User: The target is PqqA binding protein: MNAPTAERAALTDDSVPSVARGFRLQWEEAQGNHVLLYPEGMVKLNRSAGEILTRCDGVATVAQIVSQLEAAFGASGLRADVEAFLMMAREQRWVTWA

The starting antibody Fv, with heavy (HC) and light (LC) chains each numbered sequentially, is: VH: QVQLVQSGAEVKKPGSSVKVSCKASGYTSLFAADSWVRQAPGQGLEYLGYIIIAFSVANYNDKFKGRVTITADKSTSTAYMELSSLRSEDTAVYYCARDTNFSGDQGLDVWGQGTMVTVSS VL: DVVMTQSPLSLPVTLGQPASISCRSSQSLDEDDGYDELYWFQQRPGQSPRRLIYKVSERDSGVPDRFSGSGSGTDFTLKISRVEAEDVGVYYCMQSEQDTATFGQGTKLEIK

Modelled complex:
């Protein structure tokens, strides 16, 4: 278990992730993928990152995001992989949660 | 460090099917893509398609749609490519390759050793 | 579908001299979103392909700095500033867009 500071909340099933301020998630029709736009440029996302980040809306909990992804794709056992993604995304400052 | 290990060489008759496996040793995100590429003897590289292992979502090169099926087993971090209705021109080395990041502009990072599939009467 | 055309297909080079490989796409790769998914791979004899360059010009870790990529739109180039014996092999460009990818035909580099 990580030892979080007051500024970095631990990730739990009840956490509510959202795309961080300074980034805007946008679909790019010509390329068929999502991007994260920011003032100096953009990050091109692969399909998996796009599917997860569209569900990081500041309303859904981690448990709900996992459930939504499993339902949408007929998958199971995604919790650990979604956590790994969200931890990486926080390190990249793409997402935050309270 | 991720390494991809593929199943061994196969000799098949026309009209049959072949299924090649690709297993990661070491950690890799199941949300990254596993792609398949083939190379006929003395020829160039040809893209077949990919799967996102975590979602079991596959996409195929239109040339092979209907004959290629890509599947995955999340618990073993293994992807499979099955090619049906084999013909002599399907004789090739079949490679798997995986992305190791979530950027859409960095693909086919790590490659397997290749699997020779020979289709002959 | 995007078609990738390489030239030359055969490239004999004197050891220590520069080499240049051209790759042209049938459609522009830097449309309105402003980025190119153009890659270069090296396949040494008897080996699997190895990624050398991604995003047109970004060198992978462990790739010697004598390799460089450049270009935009439909025209892309791989350069080797001084060819060494270990550079023998076949070089492929590749584009990826959406859910597919297309390789060039390959350029066989030989020491003459």
């Amino acid at each position: 278990m990580n030892a979080p500071t007051a500024e970095r909340a631990a990730l739990t099933d009840d956490s509510v992730p959202s795309v961080a301020r300074g980034f805007r998630l946008q679909w790019e029709e010509a390329q068929g993928n999502h991007v994260l736009l920011y003032p100096e440029g953009m990050v091109k996302l692969n399909r998996s990152a796009g599917e997860i980040l569209t569900r990081c809306d500041g309303v859904a909990t981690v448990a709900q995001i996992v459930s939504q992804l499993e339902a949408a794709f007929g998958a199971s056992g995604l919790r650990a992989d979604v956590e790994a993604f969200l931890m990486m995304a926080r390190e990249q400052r793409w997402v935050t949660w309270a | 460090q991720v390494q991809l290990v593929q199943s061994g060489a196969e000799v098949k008759k026309p009209g049959s099917s072949v299924k090649v496996s690709c297993k990661a040793s070491g950690y890799t995100s199941l949300f990254a893509a596993d792609s398949w590429v083939r190379q006929a003897p003395g020829q160039g590289l040809e893209y077949l398609g990919y799967i996102i292992i975590a979602f079991s979502v596959a996409n195929y090169n239109d040339k092979f749609k209907g004959r290629v099926t890509i599947t995955a087993d999340k618990s073993t971090s293994t992807a499979y490519m099955e090619l049906s209705s084999l013909r002599s021109e399907d004789t090739a080395v079949y490679y798997c390759a995986r992305d190791t990041n979530f950027s859409g502009d960095q693909g086919l990072d790590v490659w397997g050793q290749g699997t020779m599939v020979t289709v002959s009467s | 579908d995007v078609v990738m055309t390489q030239s030359p297909l055969s490239l004999p080079v004197t050891l220590g001299q520069p080499a240049s490989i051209s790759c042209r796409s049938s459609q522009s790769l830097d449309e309105d979103d402003g980025y190119d998914e153009l890659y270069w791979f090296q396949q040494r004899p008897g080996q699997s392909p190895r990624r050398l360059i991604y995003k047109v010009s970004e060198r992978d870790s462990g790739v010697p700095d004598r390799f460089s990529g450049s270009g935009s739109g439909t025209d892309f180039t791989l350069k080797i500033s001084r060819v060494e014996a270990e550079d023998v092999g076949v070089y492929y460009c590749m584009q990826s867009e959406q859910d597919t990818a297309t390789f060039g035909q390959g350029t066989k580099l030989e020491i003459k």

Advisor: All structures and binding effects here are computational predictions, not experimental measurements.

User: What does HC F31→L + HC F102→W do, in CDR-H1 and CDR-H3?

Advisor: Predicted affinity increases, and this candidate becomes the template for further mutations. HC L31 gives up packing against target I52, L78 and V82 but adds a backbone hydrogen bond to N46. HC W102 keeps phenylalanine's backbone bond to target N46 and its contacts with F85 and M88. The larger ring may suit that hydrophobic patch, though either mutation could account for the gain.

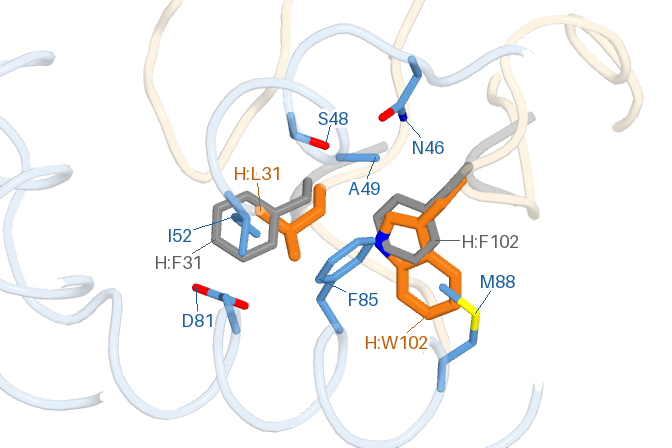
HC F31→L + HC F102→W near target N46, S48, F85 and M88, with old side chains gray, new ones orange and target residues blue. Here and below, any dashes link polar atoms that lie close in one sampled model; the discussion ignores those that don't recur across predictions.

User: What about LC E31→D in CDR-L1?

Advisor: It ranks lower, so the template stays. Both acids only graze target Q31, and the contacts do not explain the loss.

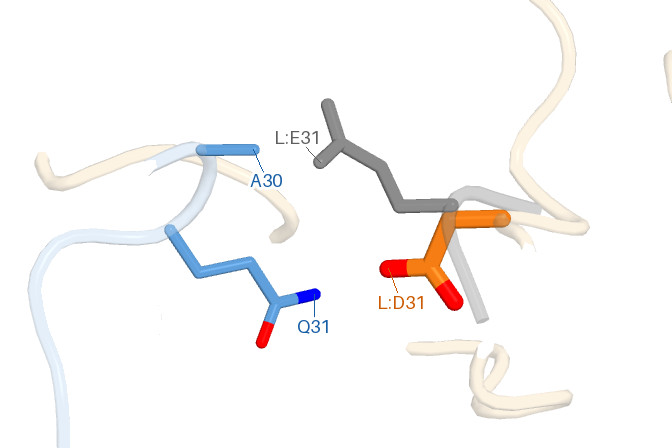
LC E31→D beside target A30 and Q31.

User: How does HC I52→Q in CDR-H2 fare?

Advisor: It is expected to reduce affinity. Isoleucine brushes target R47 and S48, whereas glutamine packs against S48 and hydrogen-bonds to it. That bond may not repay the cost of stripping water from the amide.

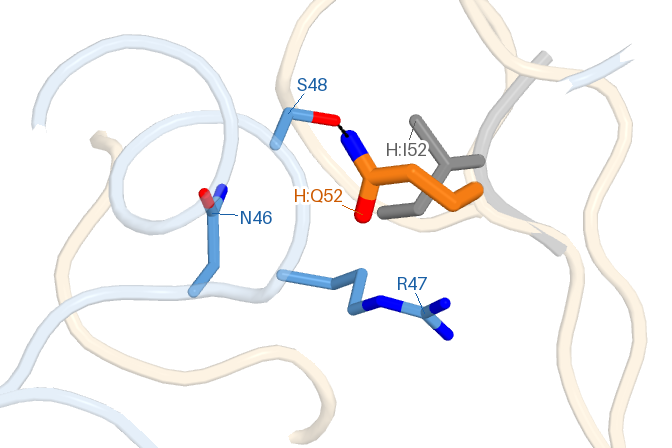
HC I52→Q near target N46, R47 and S48.

User: And HC F55→Y, in the same loop?

Advisor: Predicted affinity decreases sharply. Phenylalanine rests against target S48, E51, F73 and L78, while tyrosine retains only E51 and F73. The hydrogen bond from LC E97 to target Q31 also disappears. The added hydroxyl seems poorly accommodated in this partly hydrophobic site.

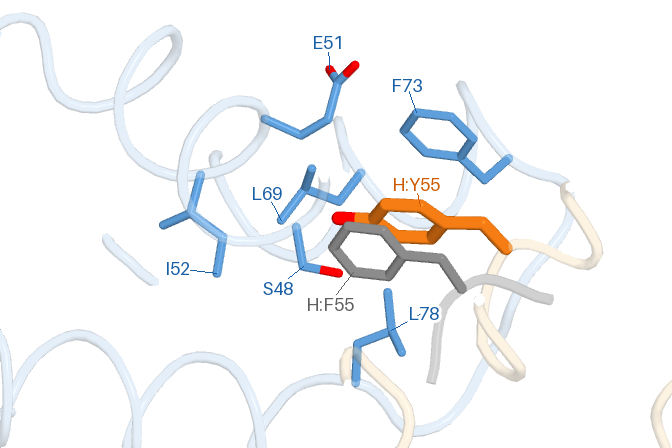
HC F55→Y among target S48, E51, F73 and L78.

User: What happens with HC A54→F + HC S103→D + LC Y35→E, across CDR-H2, CDR-H3 and CDR-L1?

Advisor: This candidate ranks far worse. In the template, HC A54 lightly touches target A75, L78 and D81, while HC S103 and LC Y35 hydrogen-bond to the backbone of target K44. The mutant cannot be placed reliably, so its contacts offer no explanation.

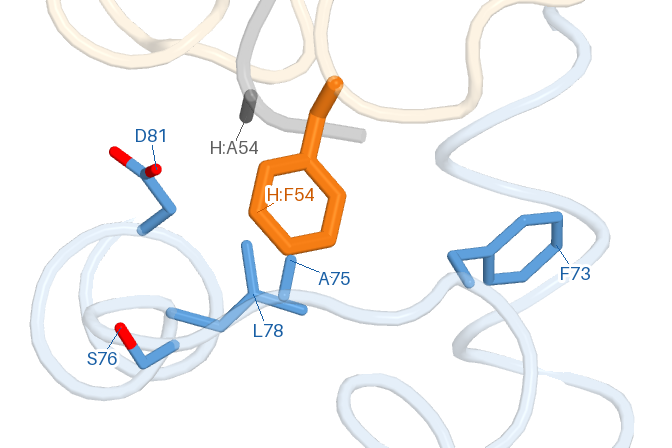
HC A54→F near target F73, A75, L78 and D81.

User: How about HC L31→W + HC W102→R + LC Y35→W?

Advisor: It is far inferior by the score. The replaced residues contact target S48 and D81, F85 and M88, and K44, respectively. Arginine may be ill suited to the hydrophobic patch, but the new pose is too uncertain to single out a cause.

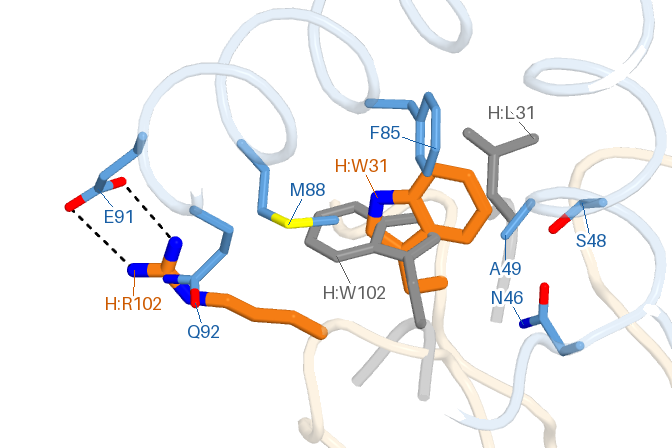
HC L31→W + HC W102→R near target N46, S48, F85 and M88.

User: What comes of HC L31→T + HC Y50→F + LC Y35→G?

Advisor: Predicted affinity decreases greatly. HC T31 only skims target S48, losing leucine's backbone bonds and packing. LC G35 loses tyrosine's hold on target K44, and the LC E37 salt bridge to K44 and LC E97 bond to target Q31 vanish too. HC position 50, in CDR-H2, makes no steady contact either way, so the other mutations look likelier causes.

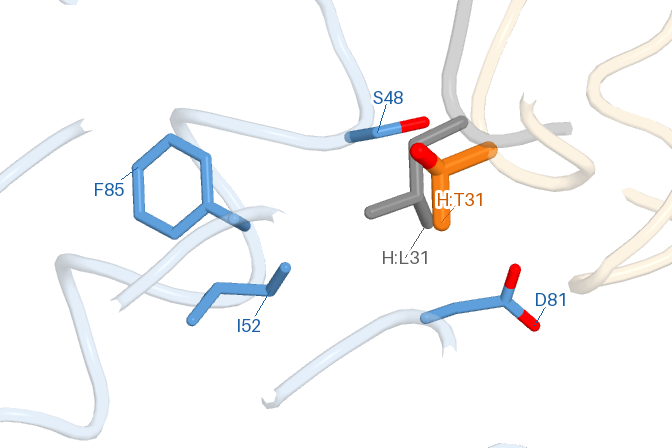
HC L31→T near target S48, I52, D81 and F85.

User: What does HC I52→F do?

Advisor: It ranks worse. The ring replaces isoleucine's light touch with packing against target N46 and R47. Since glutamine also adds contacts and ranks lower, this position may prefer a compact, branched side chain.

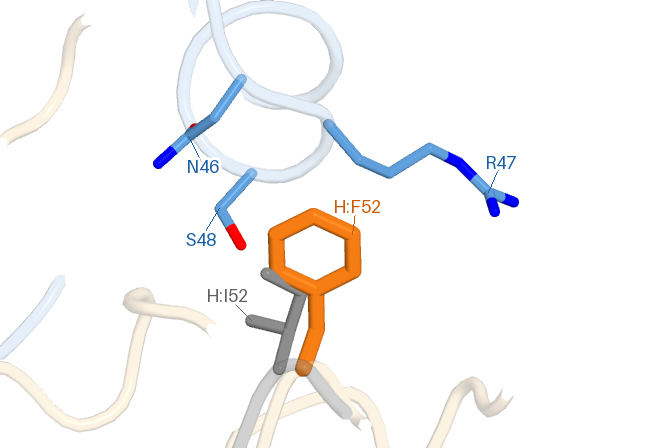
HC I52→F beside target N46, R47 and S48.

User: And HC S29→L + HC G104→V + LC D33→Y, in CDR-H1, CDR-H3 and CDR-L1?

Advisor: The combination is expected to enhance affinity and becomes the template. Previously unengaged positions join the interface: HC L29 leans on target D81, and LC Y33 hydrogen-bonds to target E28 while packing against E28, L37 and M42. The backbones of HC L30 and L31 also bond to target D81.

These gains appear to outweigh the losses, though no mutation is isolated. HC V104 lacks glycine's backbone bond to target K44, framework HC K74 releases target G77 and D81, and LC E97 loses its bond to target Q31.

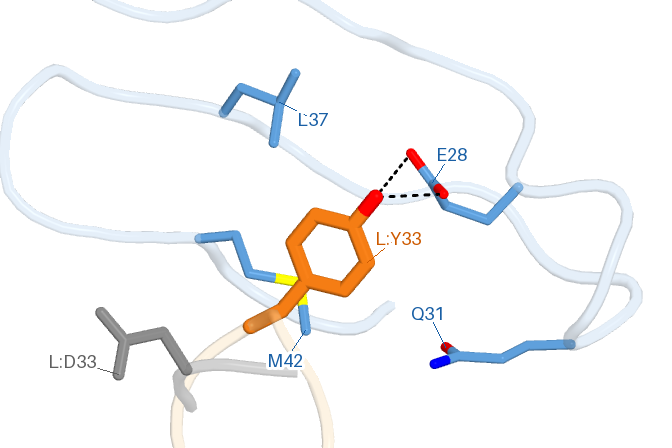
LC D33→Y near target E28, L37 and M42, with the old binder overlaid on the new pose.

User: How does HC F55→I + LC Y35→E + LC E97→D compare?

Advisor: It ranks much lower. HC I55 keeps target F73 but loses S48 and E51. LC E35 loses tyrosine's contact with target K44 despite its complementary charge, and LC D97, in CDR-L3, hardly reaches that lysine. HC D105 also loses its bond to the target R47 backbone. Several of these losses may contribute.

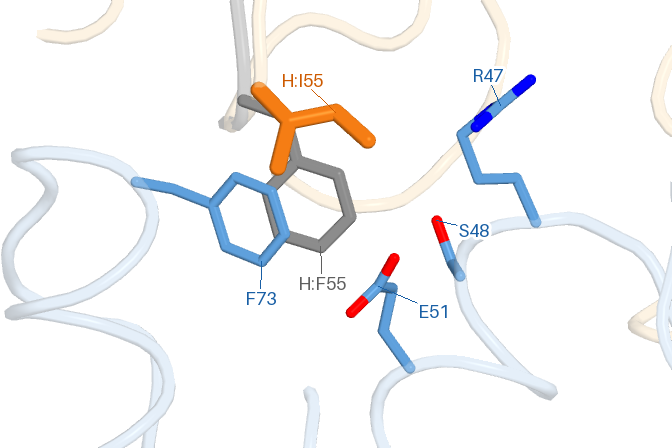
HC F55→I near target S48, E51 and F73.

User: What about HC W102→T + HC V104→N + LC Y33→N?

Advisor: Predicted affinity decreases. HC T102 has only glancing contacts where tryptophan bonds to target N46 and covers S48, A49, F85 and M88. LC N33 loses tyrosine's contacts around target E28. HC N104 gains packing against target W94, apparently too little to make up for removing both rings.

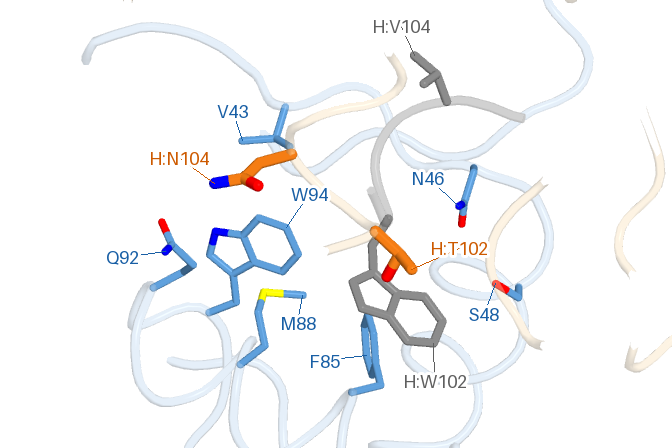
HC W102→T + HC V104→N near target N46, F85, M88 and W94.

User: What is the effect of HC A54→G?

Advisor: It is superior by the score, and glycine enters the template. Alanine grazes target F73, A75 and L78, and glycine just A75 and L78, but neighboring HC F55 now reaches target L69. Removing the methyl group may give the loop room or flexibility to seat that ring better.

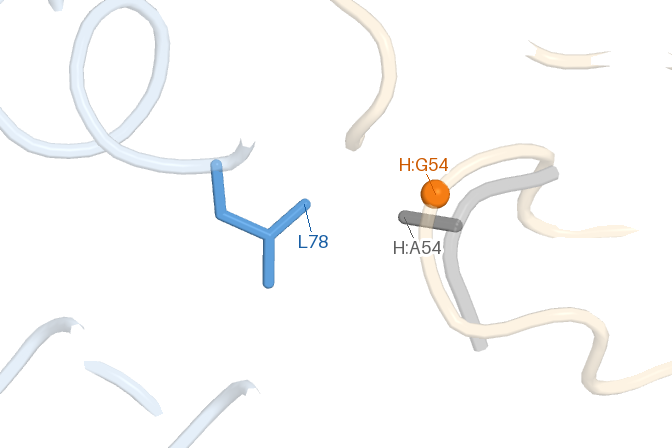
HC A54→G beside target L78.

User: And HC L30→M + HC L31→F + LC E31→Q?

Advisor: Together they are expected to reduce affinity. HC M30 adds packing against target D81. HC F31 adds target I52 and V82 but loses its backbone bond to D81, and HC W102 loses target S48. LC position 31 still just brushes target Q31, while LC D32 now lies near target E28. The lost bond and repulsion between these acids may outweigh the extra packing.

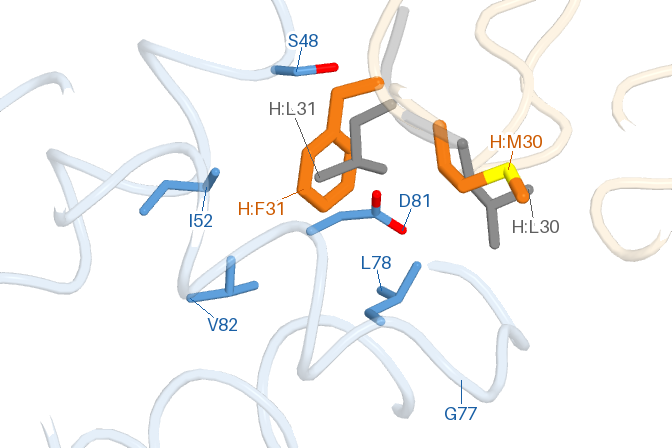
HC L30→M + HC L31→F near target S48, I52, D81 and V82.

User: How does HC S103→I fare?

Advisor: It is inferior by the score. Serine hydrogen-bonds to the target K44 backbone, whereas isoleucine has no hydroxyl and makes no lasting contact. The backbone bond from HC N101 to target N46 goes too, suggesting that serine helps position the loop.

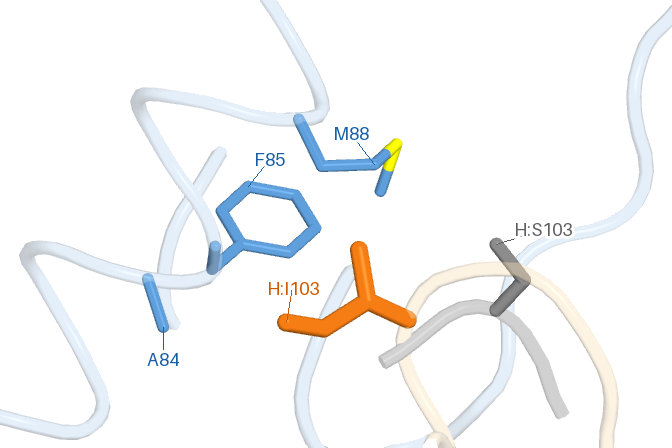
HC S103→I with target A84, F85 and M88, the old binder overlaid on the new pose.

User: What happens with HC T28→V + HC F55→L + LC E37→D?

Advisor: Predicted affinity is about unchanged, and the template stays. HC position 28, in CDR-H1, remains without steady contact, and LC D37, in CDR-L1, preserves the salt bridge to target K44. HC L55 keeps only target F73 of phenylalanine's partners, while HC L30 gains target L78. Either leucine is tolerated at HC 55 or the other changes compensate.

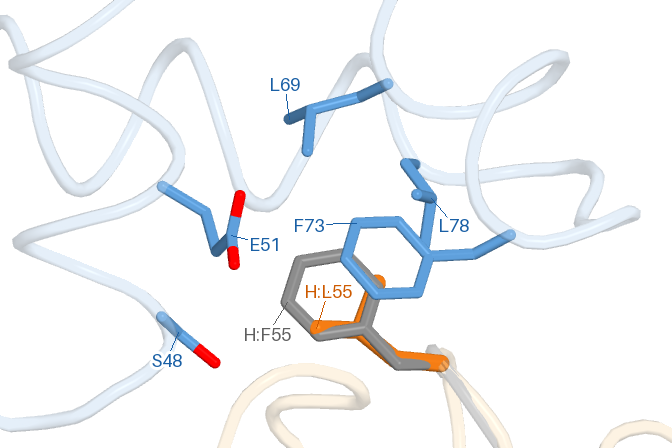
HC F55→L among target S48, E51, L69, F73 and L78.

User: What about HC A32→L + HC T100→N + LC E97→F, in CDR-H1, CDR-H3 and CDR-L3?

Advisor: This candidate ranks higher and becomes the template. None of the old residues contacts the target steadily. Now LC F97 lies against target Q31, HC L32 brushes target N46, and HC L29 extends to target A84, while HC N100 stays unengaged. The added packing plausibly helps, but no single mutation can be credited.

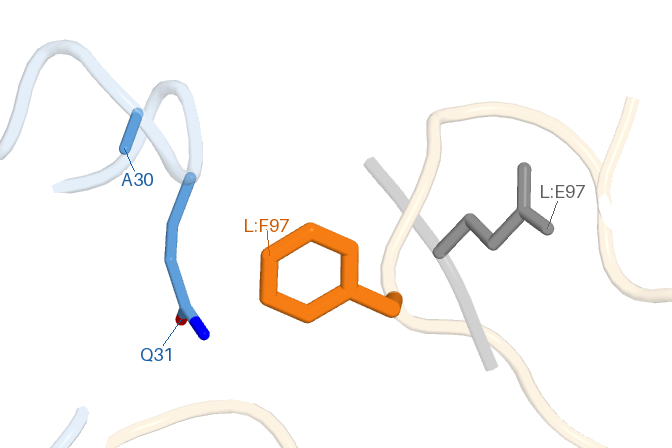
LC E97→F beside target A30 and Q31.

User: What does HC W102→V do?

Advisor: Predicted affinity decreases steeply. Valine keeps target F85 but loses S48, A49, M88 and the backbone bond to N46. HC S103 and D105 also lose their bonds to the target backbone, although LC S96 gains one to target K44. A large aromatic here probably both covers the patch and braces CDR-H3.

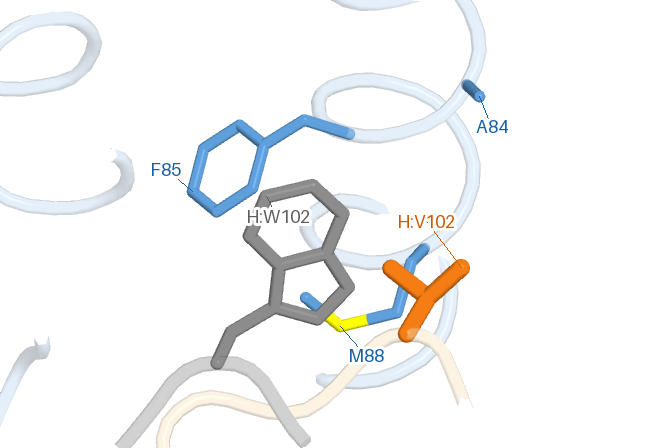
HC W102→V near target A84, F85 and M88, with the old binder overlaid on the new pose.

User: Which design ranks best overall?

Advisor: The current template does, carrying HC S29→L + HC F31→L + HC A32→L + HC A54→G + HC T100→N + HC F102→W + HC G104→V + LC D33→Y + LC E97→F. It ranks far above the start, and its interface is confidently predicted. Its sequence is: VH: QVQLVQSGAEVKKPGSSVKVSCKASGYTLLLLADSWVRQAPGQGLEYLGYIIIGFSVANYNDKFKGRVTITADKSTSTAYMELSSLRSEDTAVYYCARDNNWSVDQGLDVWGQGTMVTVSS VL: DVVMTQSPLSLPVTLGQPASISCRSSQSLDEDYGYDELYWFQQRPGQSPRRLIYKVSERDSGVPDRFSGSGSGTDFTLKISRVEAEDVGVYYCMQSFQDTATFGQGTKLEIK

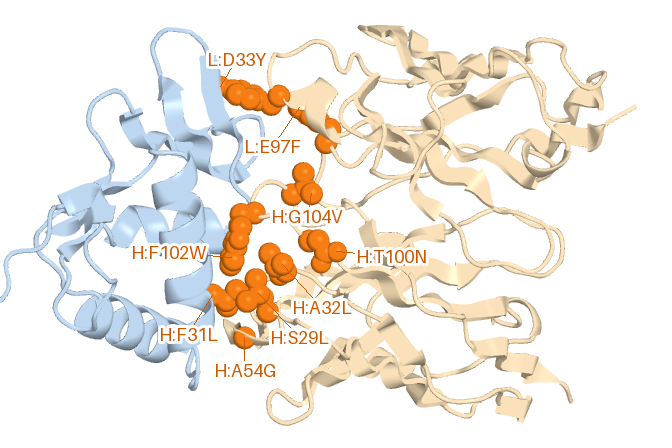
The final complex, with the target pale blue, the binder pale orange and side chains that differ from the start as orange spheres.

User: What does this target want from a binder?

Advisor: The predictions favor a large aromatic at HC 102 over target F85 and M88, and phenylalanine at HC 55 against target L69, F73 and L78, with glycine at HC 54. They also favor hydrogen bonds from the CDR-H1 backbone to target S48 and D81, and from CDR-H3, including HC S103, to target K44, N46 and R47. An acid at LC 37 maintains the salt bridge to target K44. Leucines at HC 29 and 31, LC Y33 near target E28 and LC F97 near target Q31 are favored too, though only as parts of combinations.

The predictions argue against valine at HC 102, tyrosine at HC 55, isoleucine at HC 103, glutamine or phenylalanine at HC 52, and aspartate at LC 31. Extra contacts alone do not ensure higher predicted affinity.